# Side-chain substitutions in a minibinder against an activator of HSP90 ATPase

The target was an activator of HSP90 ATPase from Bacteroidota, possibly represented here by a single domain. The binder was a helical miniprotein of 72 residues.

Target sequence: MQNEIKQTWSFPQPPQEVWEYLTKPDLLEQWLGKTDFQPTVGHKFRFVSPYCNDSYCEVLEVVPFTRLSFSWQKRSLKDDKPFNSKVVWTLVPKPNGTELQLVHNGFTALEDLDGHDKGWIACAKQLEELLNTVES

Starting binder sequence: VDDDDDELYRRLERYVERVIRRRRRRRGRRVDLESVFNLLLGAYYLFGDGDERPLEAIRRLYRKYVRRARRR

The two are predicted to dock like this:
């Protein structure tokens, strides 16, 4: 049984531009959620949503233009108990753009794994649409 | 309009309108309604608690906005 999410998305922009959409609150809000994120190890933040299961996050690693890691604590869909997980966003330069690699691990229930996989896919499509329209 | 879950429906509607307003300011482009509702659904999967009432409210809102777009 897989206990982690791995997704790969490709964008035509260079890593420096994609990085802005991962680290600037105004840009994060356009594809993921309203947030008080800051790219400082140890900074605690949340994503504000119209729903009832906020994620409590802490920045774990910042390698500018390359990697951002943060913790992700929320209530499990299986039993409404807190679970701890970790999100890692890695940018890999490519000849014609940038590859975003998302890893989200620490799942202990299939319901949480499946839900988060669907959620990241839906949000990533928003990021794809935003970045595809930046050059128009 | 279904009044059974008015508070949830109105909260989600305000969220949808906020997203539409922000995206409309971007370079004057038409807002793609499907993309707005995909964001709302993605947020439900990331930030919901398994209660299905938000999913029904999302479907109601989508139908309302699609119907308005069809009527010009």
């Amino acid at each position: 049984m897989q206990n982690e999410i791995k997704q790969t998305w490709s964008f035509p922009q260079p890593p420096q531009e994609v990085w802005e959409y991962l680290t600037k609150p105004d840009l994060l809000e356009q594809w993921l959620g309203k947030t008080d994120f800051q790219p400082t190890v140890g900074h605690k933040f949340r994503f504000v949503s119209p729903y009832c299961n906020d994620s409590y996050c802490e920045v774990l690693e910042v390698v500018p233009f390359t990697r951002l890691s943060f913790s992700w604590q929320k209530r499990s869909l299986k039993d409404d108990k807190p679970f701890n997980s970790k999100v890692v966003w890695t940018l890999v330069p490519k000849p014609n753009g940038t590859e975003l690699q998302l890893v989200h691990n620490g799942f202990t229930a299939l319901e949480d794994l499946d839900g988060h996989d669907k959620g990241w896919i839906a949000c990533a499509k928003q990021l794809e649409e935003l970045l595809n329209t930046v050059e128009s | 309009v279904d009044d059974d879950d008015d508070e949830l429906y109105r909260r989600l509607e305000r969220y949808v309108e906020r997203v539409i307003r922000r995206r409309r300011r971007r370079r004057g482009r038409r807002v793609d309604l499907e993309s707005v509702f995909n964001l709302l659904l993605g947020a439900y999967y990331l930030f919901g608690d398994g209660d299905e009432r938000p999913l029904e409210a999302i479907r109601r809102l989508y139908r309302k906005y699609v119907r308005r777009a069809r009527r010009r």

The site on the target comprised a loop from Ser49 to Asp54, strand residues including Phe47, Trp72 and Lys74, a helical face from Gly115 to Thr133, and the segment from Glu29 to Leu32. The binder presented its second helix to the middle of this site, with its first and third helices at the margins.

None of the binders was made or assayed, so all structures and binding outcomes are computed predictions. Each trial was built on, and compared with, the best design up to that point, termed the incumbent.

## 1. A43L

After A43L, in the binder's second helix, the predicted affinity was higher. Alanine had touched only target Tyr51, whereas leucine reached target Leu32, Pro50 and Cys123. The larger aliphatic group probably filled hydrophobic space that a methyl group had left empty, outweighing the loss of backbone hydrogen bonds to target Pro50 and Asn53. This design became the incumbent.

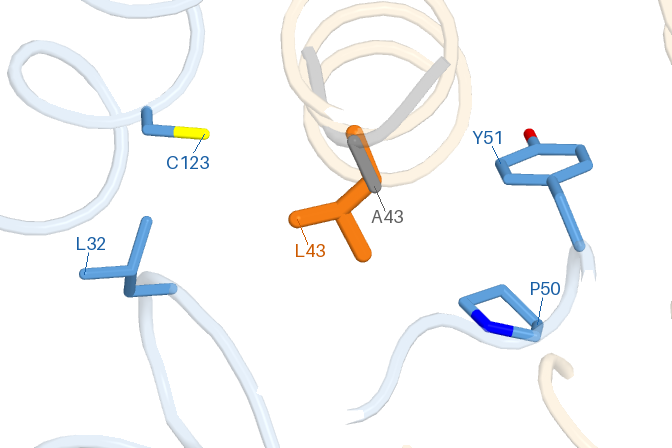
A43L is shown with target Leu32, Pro50, Tyr51 and Cys123, with the old side chain gray, the new one orange and target residues blue. In every panel, a dashed line is a polar contact in that particular model; the text counts only contacts that most of the models share.

## 2. F47S

F47S made the binder inferior to the incumbent in predicted binding. At the end of the second helix, binder Phe47 had rested against the target's own Phe47, Ser49, Asn53, Ser55 and Trp72. Serine touched Tyr51 and formed a backbone hydrogen bond to Asn53, which apparently could not compensate for removing a ring from this partly aromatic surface. Phenylalanine was retained.

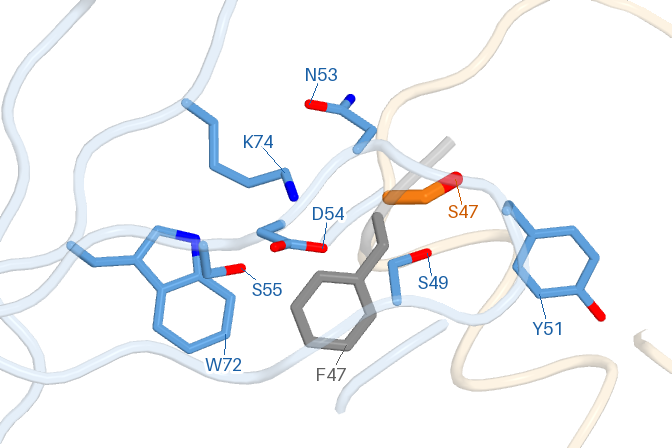
F47S is shown with target Ser49, Tyr51, Asn53, Ser55 and Trp72.

## 3. L43F

L43F was predicted to fall far behind the incumbent. The ring kept leucine's contacts with target Leu32 and Pro50 but met Gly33 instead of Cys123. Hydrogen bonds from binder Ser35 to target Gln126 and Glu129, and from binder Gly48 to target Lys74, disappeared. Phenylalanine may have been too bulky to let the helix seat properly, and leucine stayed.

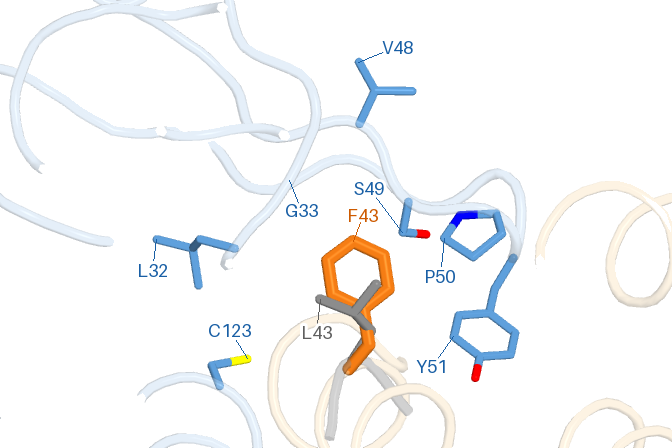
L43F is shown with target Leu32, Gly33, Pro50 and Cys123.

## 4. N38R

Following N38R, the binder was expected to bind about as tightly as the incumbent. Asparagine, in the second helix, had only grazed target Ala122 and Gln126, while arginine formed a salt bridge with Glu129. Exposed ion pairs often yield little because water competes for both charges, which may explain the result. The substitution was not adopted.

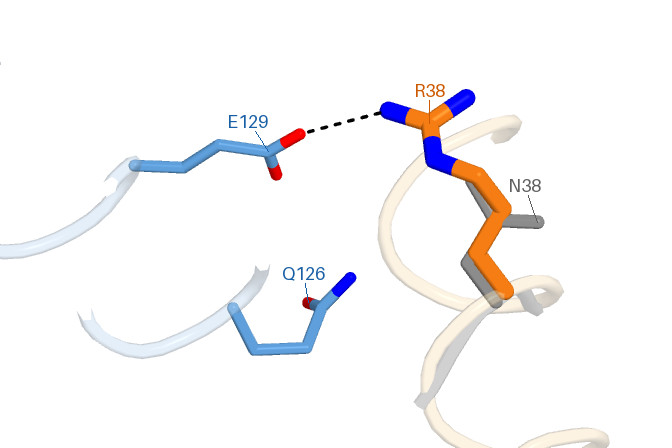
N38R is shown with target Gln126 and Glu129.

## 5. L39A

After L39A, the computed affinity was essentially unchanged. Alanine preserved this second-helix position's contact with target Gln126, although binder Leu43 lost touch with target Leu32. The outer part of the leucine side chain at position 39 therefore seemed to contribute little. The incumbent stood.

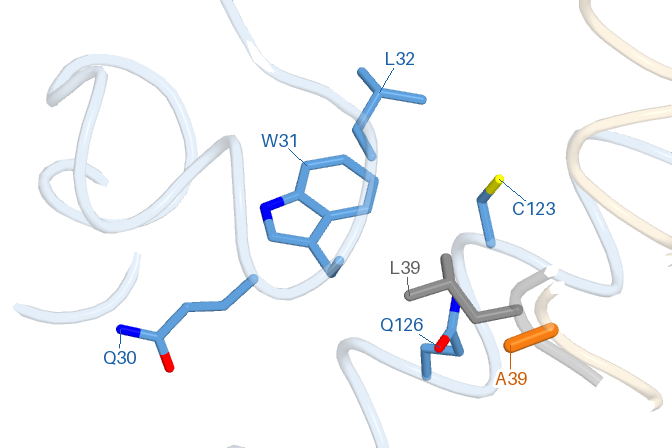
L39A is shown with target Trp31, Leu32 and Gln126.

## 6. R23S, R27I and Y45I

Together, R23S, R27I and Y45I made the binder far inferior in modelled binding. In the first helix, Ser23 lost arginine's hydrogen bond to target Gln126, and Ile27 lost a faint contact with Glu129 and Leu130. In the second, Ile45 kept tyrosine's contact with target Lys118 and added Gly119. Binder Ser35 also stopped bonding to Gln126. Weaker polar attachment to that helix was a plausible cause, but no single substitution could be blamed, and all were discarded.

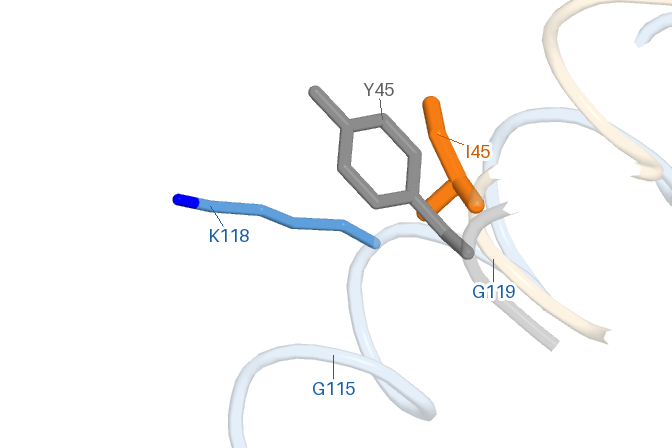
Y45I is shown with target Gly115, Lys118 and Gly119.

## 7. L40M

L40M came out ahead of the incumbent in predicted affinity. Methionine, in the second helix, kept the backbone hydrogen bond to target Tyr51 but gave up leucine's packing against it. Binder Leu43 and Phe47 now met Tyr51 instead, and binder Arg11 regained its bond to the backbone of target Pro50. The flexible, unbranched side chain may have let this loop settle against neighboring binder residues. The design became the incumbent.

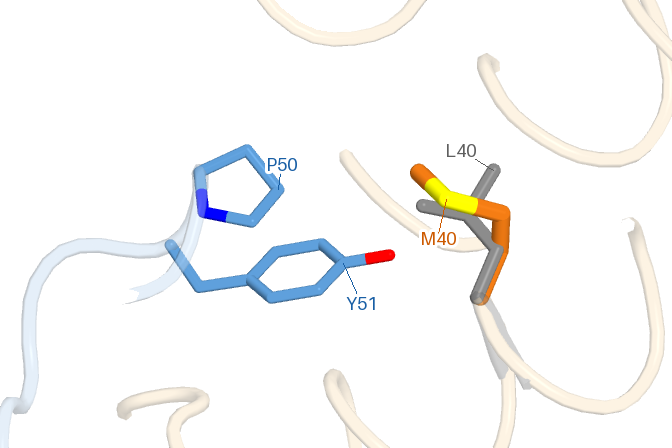
L40M is shown with target Pro50 and Tyr51.

## 8. V1M, N38R and D49G

With V1M, N38R and D49G, the binder was expected to hold the target about as tightly as before. Binder residue 1 made no lasting contact in either form, and Arg38 again paired with target Glu129. In the loop after the second helix, Gly49 merely brushed target Asn53 and Leu77, as aspartate had. The salt bridge again brought no evident benefit, and the set was dropped.

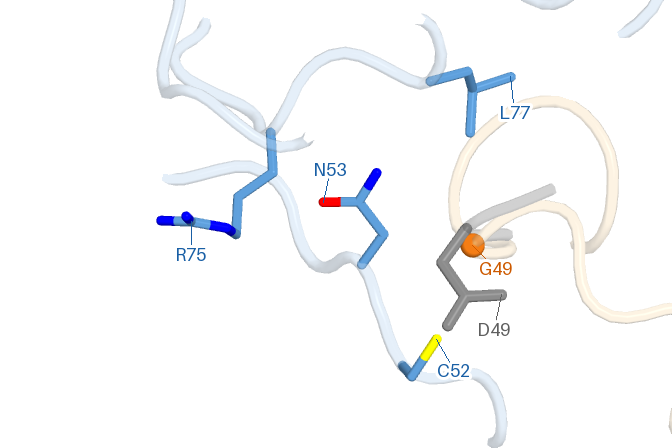
D49G is shown with target Cys52, Asn53, Arg75 and Leu77.

## 9. R27N

After R27N, the predicted affinity remained about the same. Arginine, late in the first helix, had skimmed target Leu130, Thr133 and Glu135, and the shorter asparagine made no persistent contact. Those peripheral contacts appeared dispensable, but with no gain from removing them, Arg27 stayed.

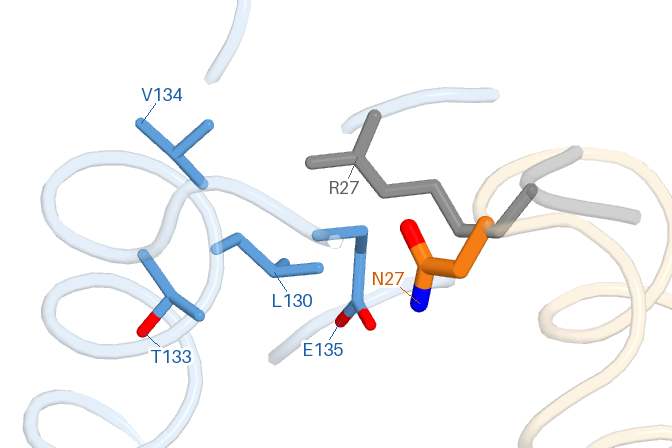
R27N is shown with target Leu130, Thr133 and Glu135.

## 10. R22L

R22L left the binder on par with the incumbent in computed binding. A salt bridge from the first helix to target Glu29 gave way to packing against the same residue, which binder Arg18 now also touched. Either the ion pair was worth little or the new packing offset its loss. Arginine was kept.

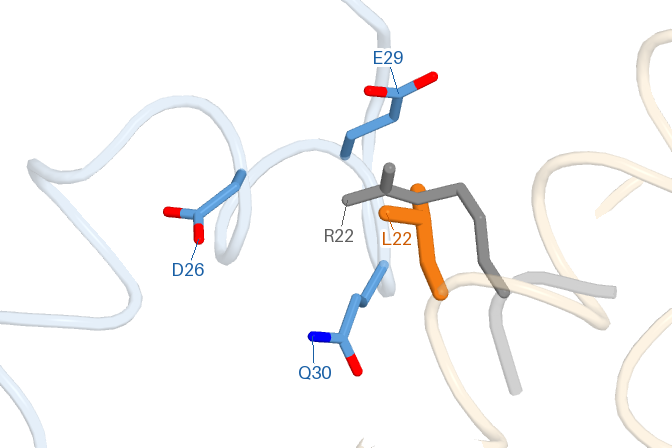
R22L is shown with target Asp26, Glu29 and Gln30.

## 11. R26W

R26W was predicted to finish level with the incumbent. Arginine, in the first helix, had lain just within reach of target Leu27 and Gln30, whereas tryptophan lay against Tyr21, Leu130 and Val134. The contacts did not explain why this added hydrophobic packing brought no advantage. It was not carried forward.

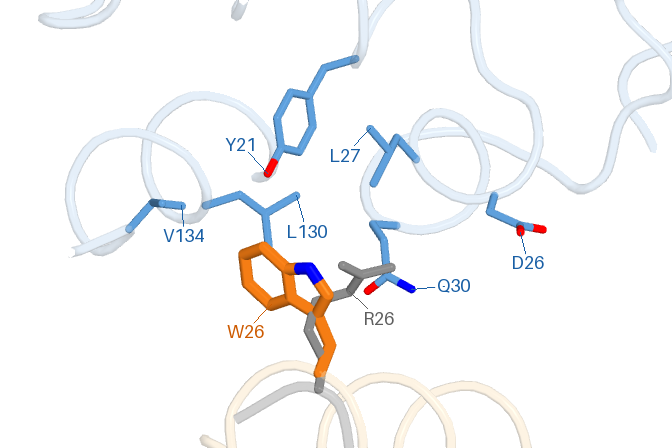
R26W is shown with target Tyr21, Leu27, Gln30, Leu130 and Val134.

## 12. R23K, R30H and L39F

Following R23K, R30H and L39F, the binder was expected to bind more tightly. Lys23 kept the hydrogen bond to target Gln126, lost that to the Gln30 backbone and gained a salt bridge with Glu129. Binder loop residue 30 stayed clear of the target, while Phe39, like leucine, contacted target Trp31 and Gln126. Nearby, binder Ser35 lost its bonds to Gln126 and Glu129, but binder Arg26, Leu46 and Phe47 gained packing with target Leu130, Trp72 and Leu32, respectively.

The new ion pair, the broader ring at position 39 or both may have helped, but their effects were not separated. All three substitutions entered the incumbent.

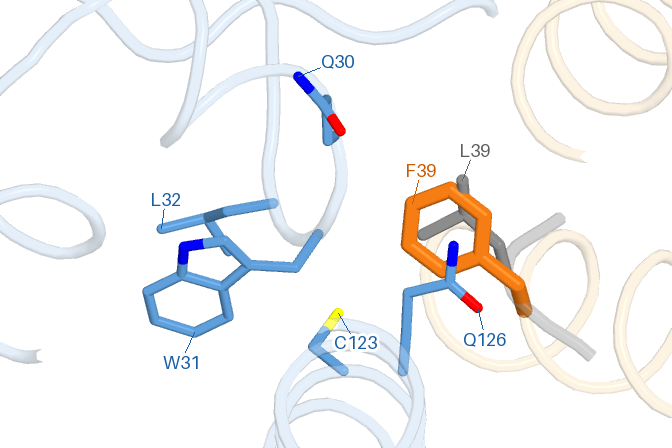
L39F is shown with target Gln30, Trp31, Leu32, Cys123 and Gln126.

## 13. R25A

After R25A, the modelled affinity was much the same. Neither side chain at this first-helix position engaged the target, and alanine is well suited to a helix, so little was presumably disturbed. The incumbent was unchanged.

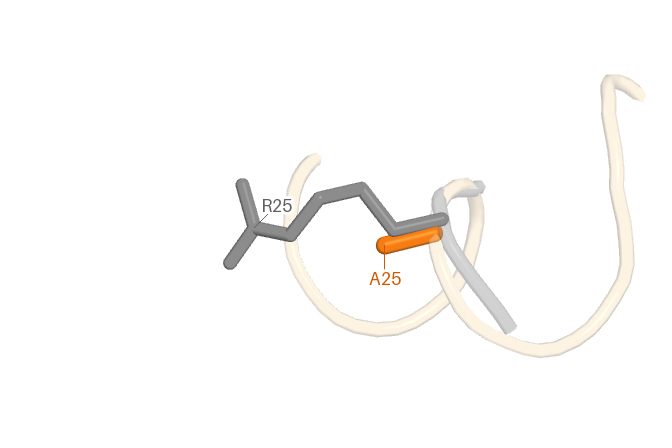
R25A is shown with no target residue near enough to be drawn.

## 14. R27N, D49G and I58L

R27N, D49G and I58L together put the binder on par with the incumbent in predicted binding. Asn27 replaced arginine's packing against target Thr133 with a hydrogen bond, and Gly49 remained marginal to the interface. In the third helix, Leu58 touched target Tyr51 more lightly than isoleucine had. These small exchanges were either unimportant or offset one another, and none was kept.

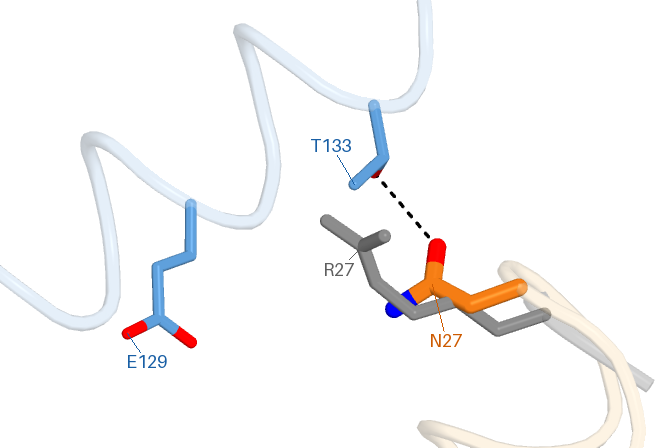
R27N is shown with target Glu129 and Thr133.

## 15. L46V

L46V fell behind the incumbent in computed affinity. Leucine, in the second helix, had nestled among target Trp72, His116, Gly119 and Trp120. Valine lost the packing with His116 and Trp120, despite gaining a backbone hydrogen bond to His116. It was probably too short to fill the pocket, and its beta branching is also less favorable in a helix. Leucine remained.

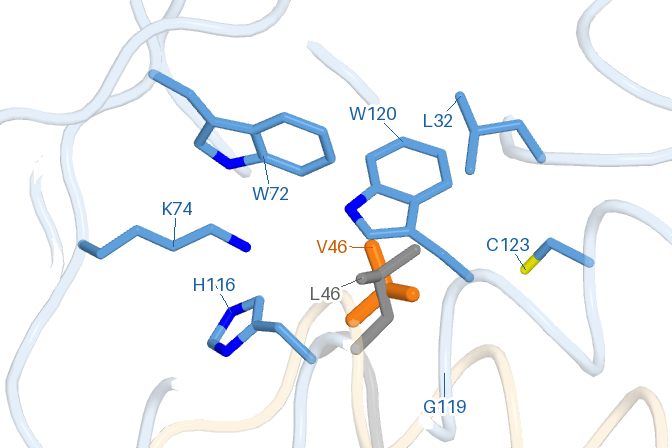
L46V is shown with target Trp72, Lys74, His116, Gly119 and Trp120.

## 16. L43N

Following L43N, the binder was expected to bind less tightly. Asparagine still touched target Tyr51 but traded leucine's packing against Leu32 for a hydrogen bond to that residue's backbone. Since the two side chains are similar in size, the cost probably came from placing a polar amide in hydrophobic surroundings. The substitution was rejected.

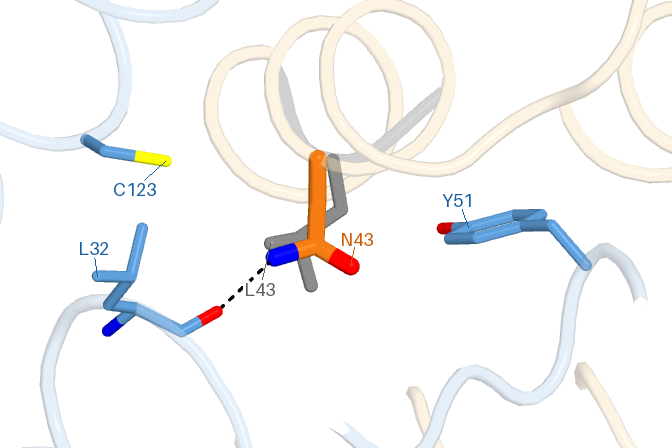
L43N is shown with target Leu32, Tyr51 and Cys123.

## 17. L46W

After L46W, the predicted affinity was far lower. Tryptophan retained all of leucine's partners and also reached target Leu32 and Phe47, while the binder's own Phe47 lost contact with Leu32. The longer contact list did not itself explain the decline, but the indole may have overfilled the pocket and crowded its neighbor. Leucine was again retained.

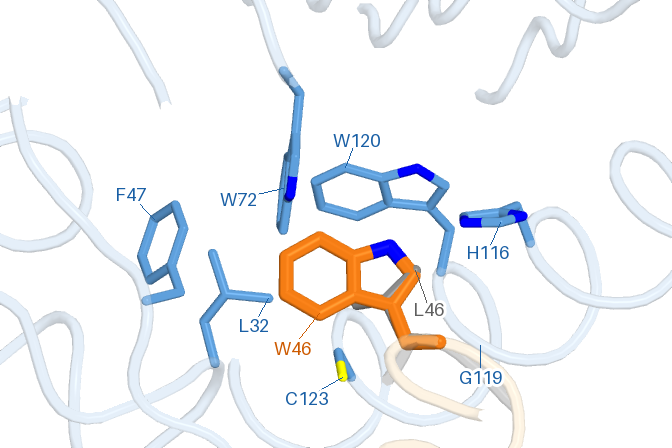
L46W is shown with target Leu32, Phe47, Trp72, His116, Gly119 and Trp120.

## 18. R11Q

R11Q left the binder comparable to the incumbent in modelled binding. Glutamine preserved arginine's hydrogen bond from the first helix to the backbone of target Pro50, suggesting that a neutral donor could serve as well as a charged one. The incumbent was kept.

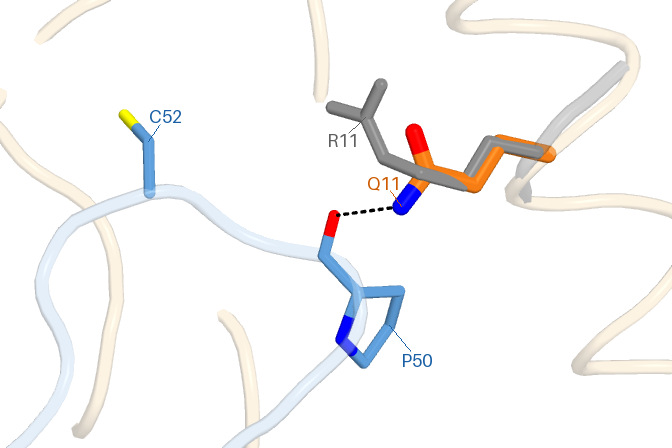
R11Q is shown with target Pro50 and Cys52.

## The resulting design and the preferences of the site

The best design was that of trial 12, carrying R23K, R30H, L39F, L40M and A43L. It was predicted to bind far better than the starting design, and its interface was modelled with confidence.

Final binder sequence: VDDDDDELYRRLERYVERVIRRKRRRRGRHVDLESVFNFMLGLYYLFGDGDERPLEAIRRLYRKYVRRARRR

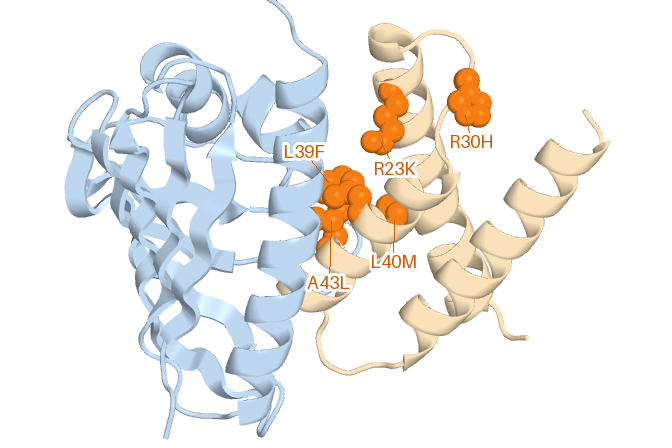
The final complex is shown with the target pale blue, the binder pale orange and the side chains that differ from the start as orange spheres.

The predictions favored a second helix whose hydrophobic side chains matched the available space. Binder position 43 suited leucine, beside target Leu32 and Tyr51, over alanine, asparagine or phenylalanine. Position 46 also suited leucine, between target Trp72 and Trp120, over valine or tryptophan. Position 47 favored phenylalanine over serine, and position 40 favored methionine over leucine beside the Tyr51 loop.

Support was less direct for binder Lys23, near target Gln126 and Glu129, and Phe39, against target Trp31, because they arrived together with His30. Binder Tyr45 was replaced only within an unfavorable set, so its own importance remained uncertain. Positions 11, 22, 25, 26, 27 and 38 tolerated the individual changes tried, and neither a salt bridge from position 38 nor a large ring at position 26 improved predicted binding. Above all, the predictions favored medium aliphatic side chains at 43 and 46 and an aromatic ring at 47, avoiding smaller or polar replacements there and large rings at 43 and 46.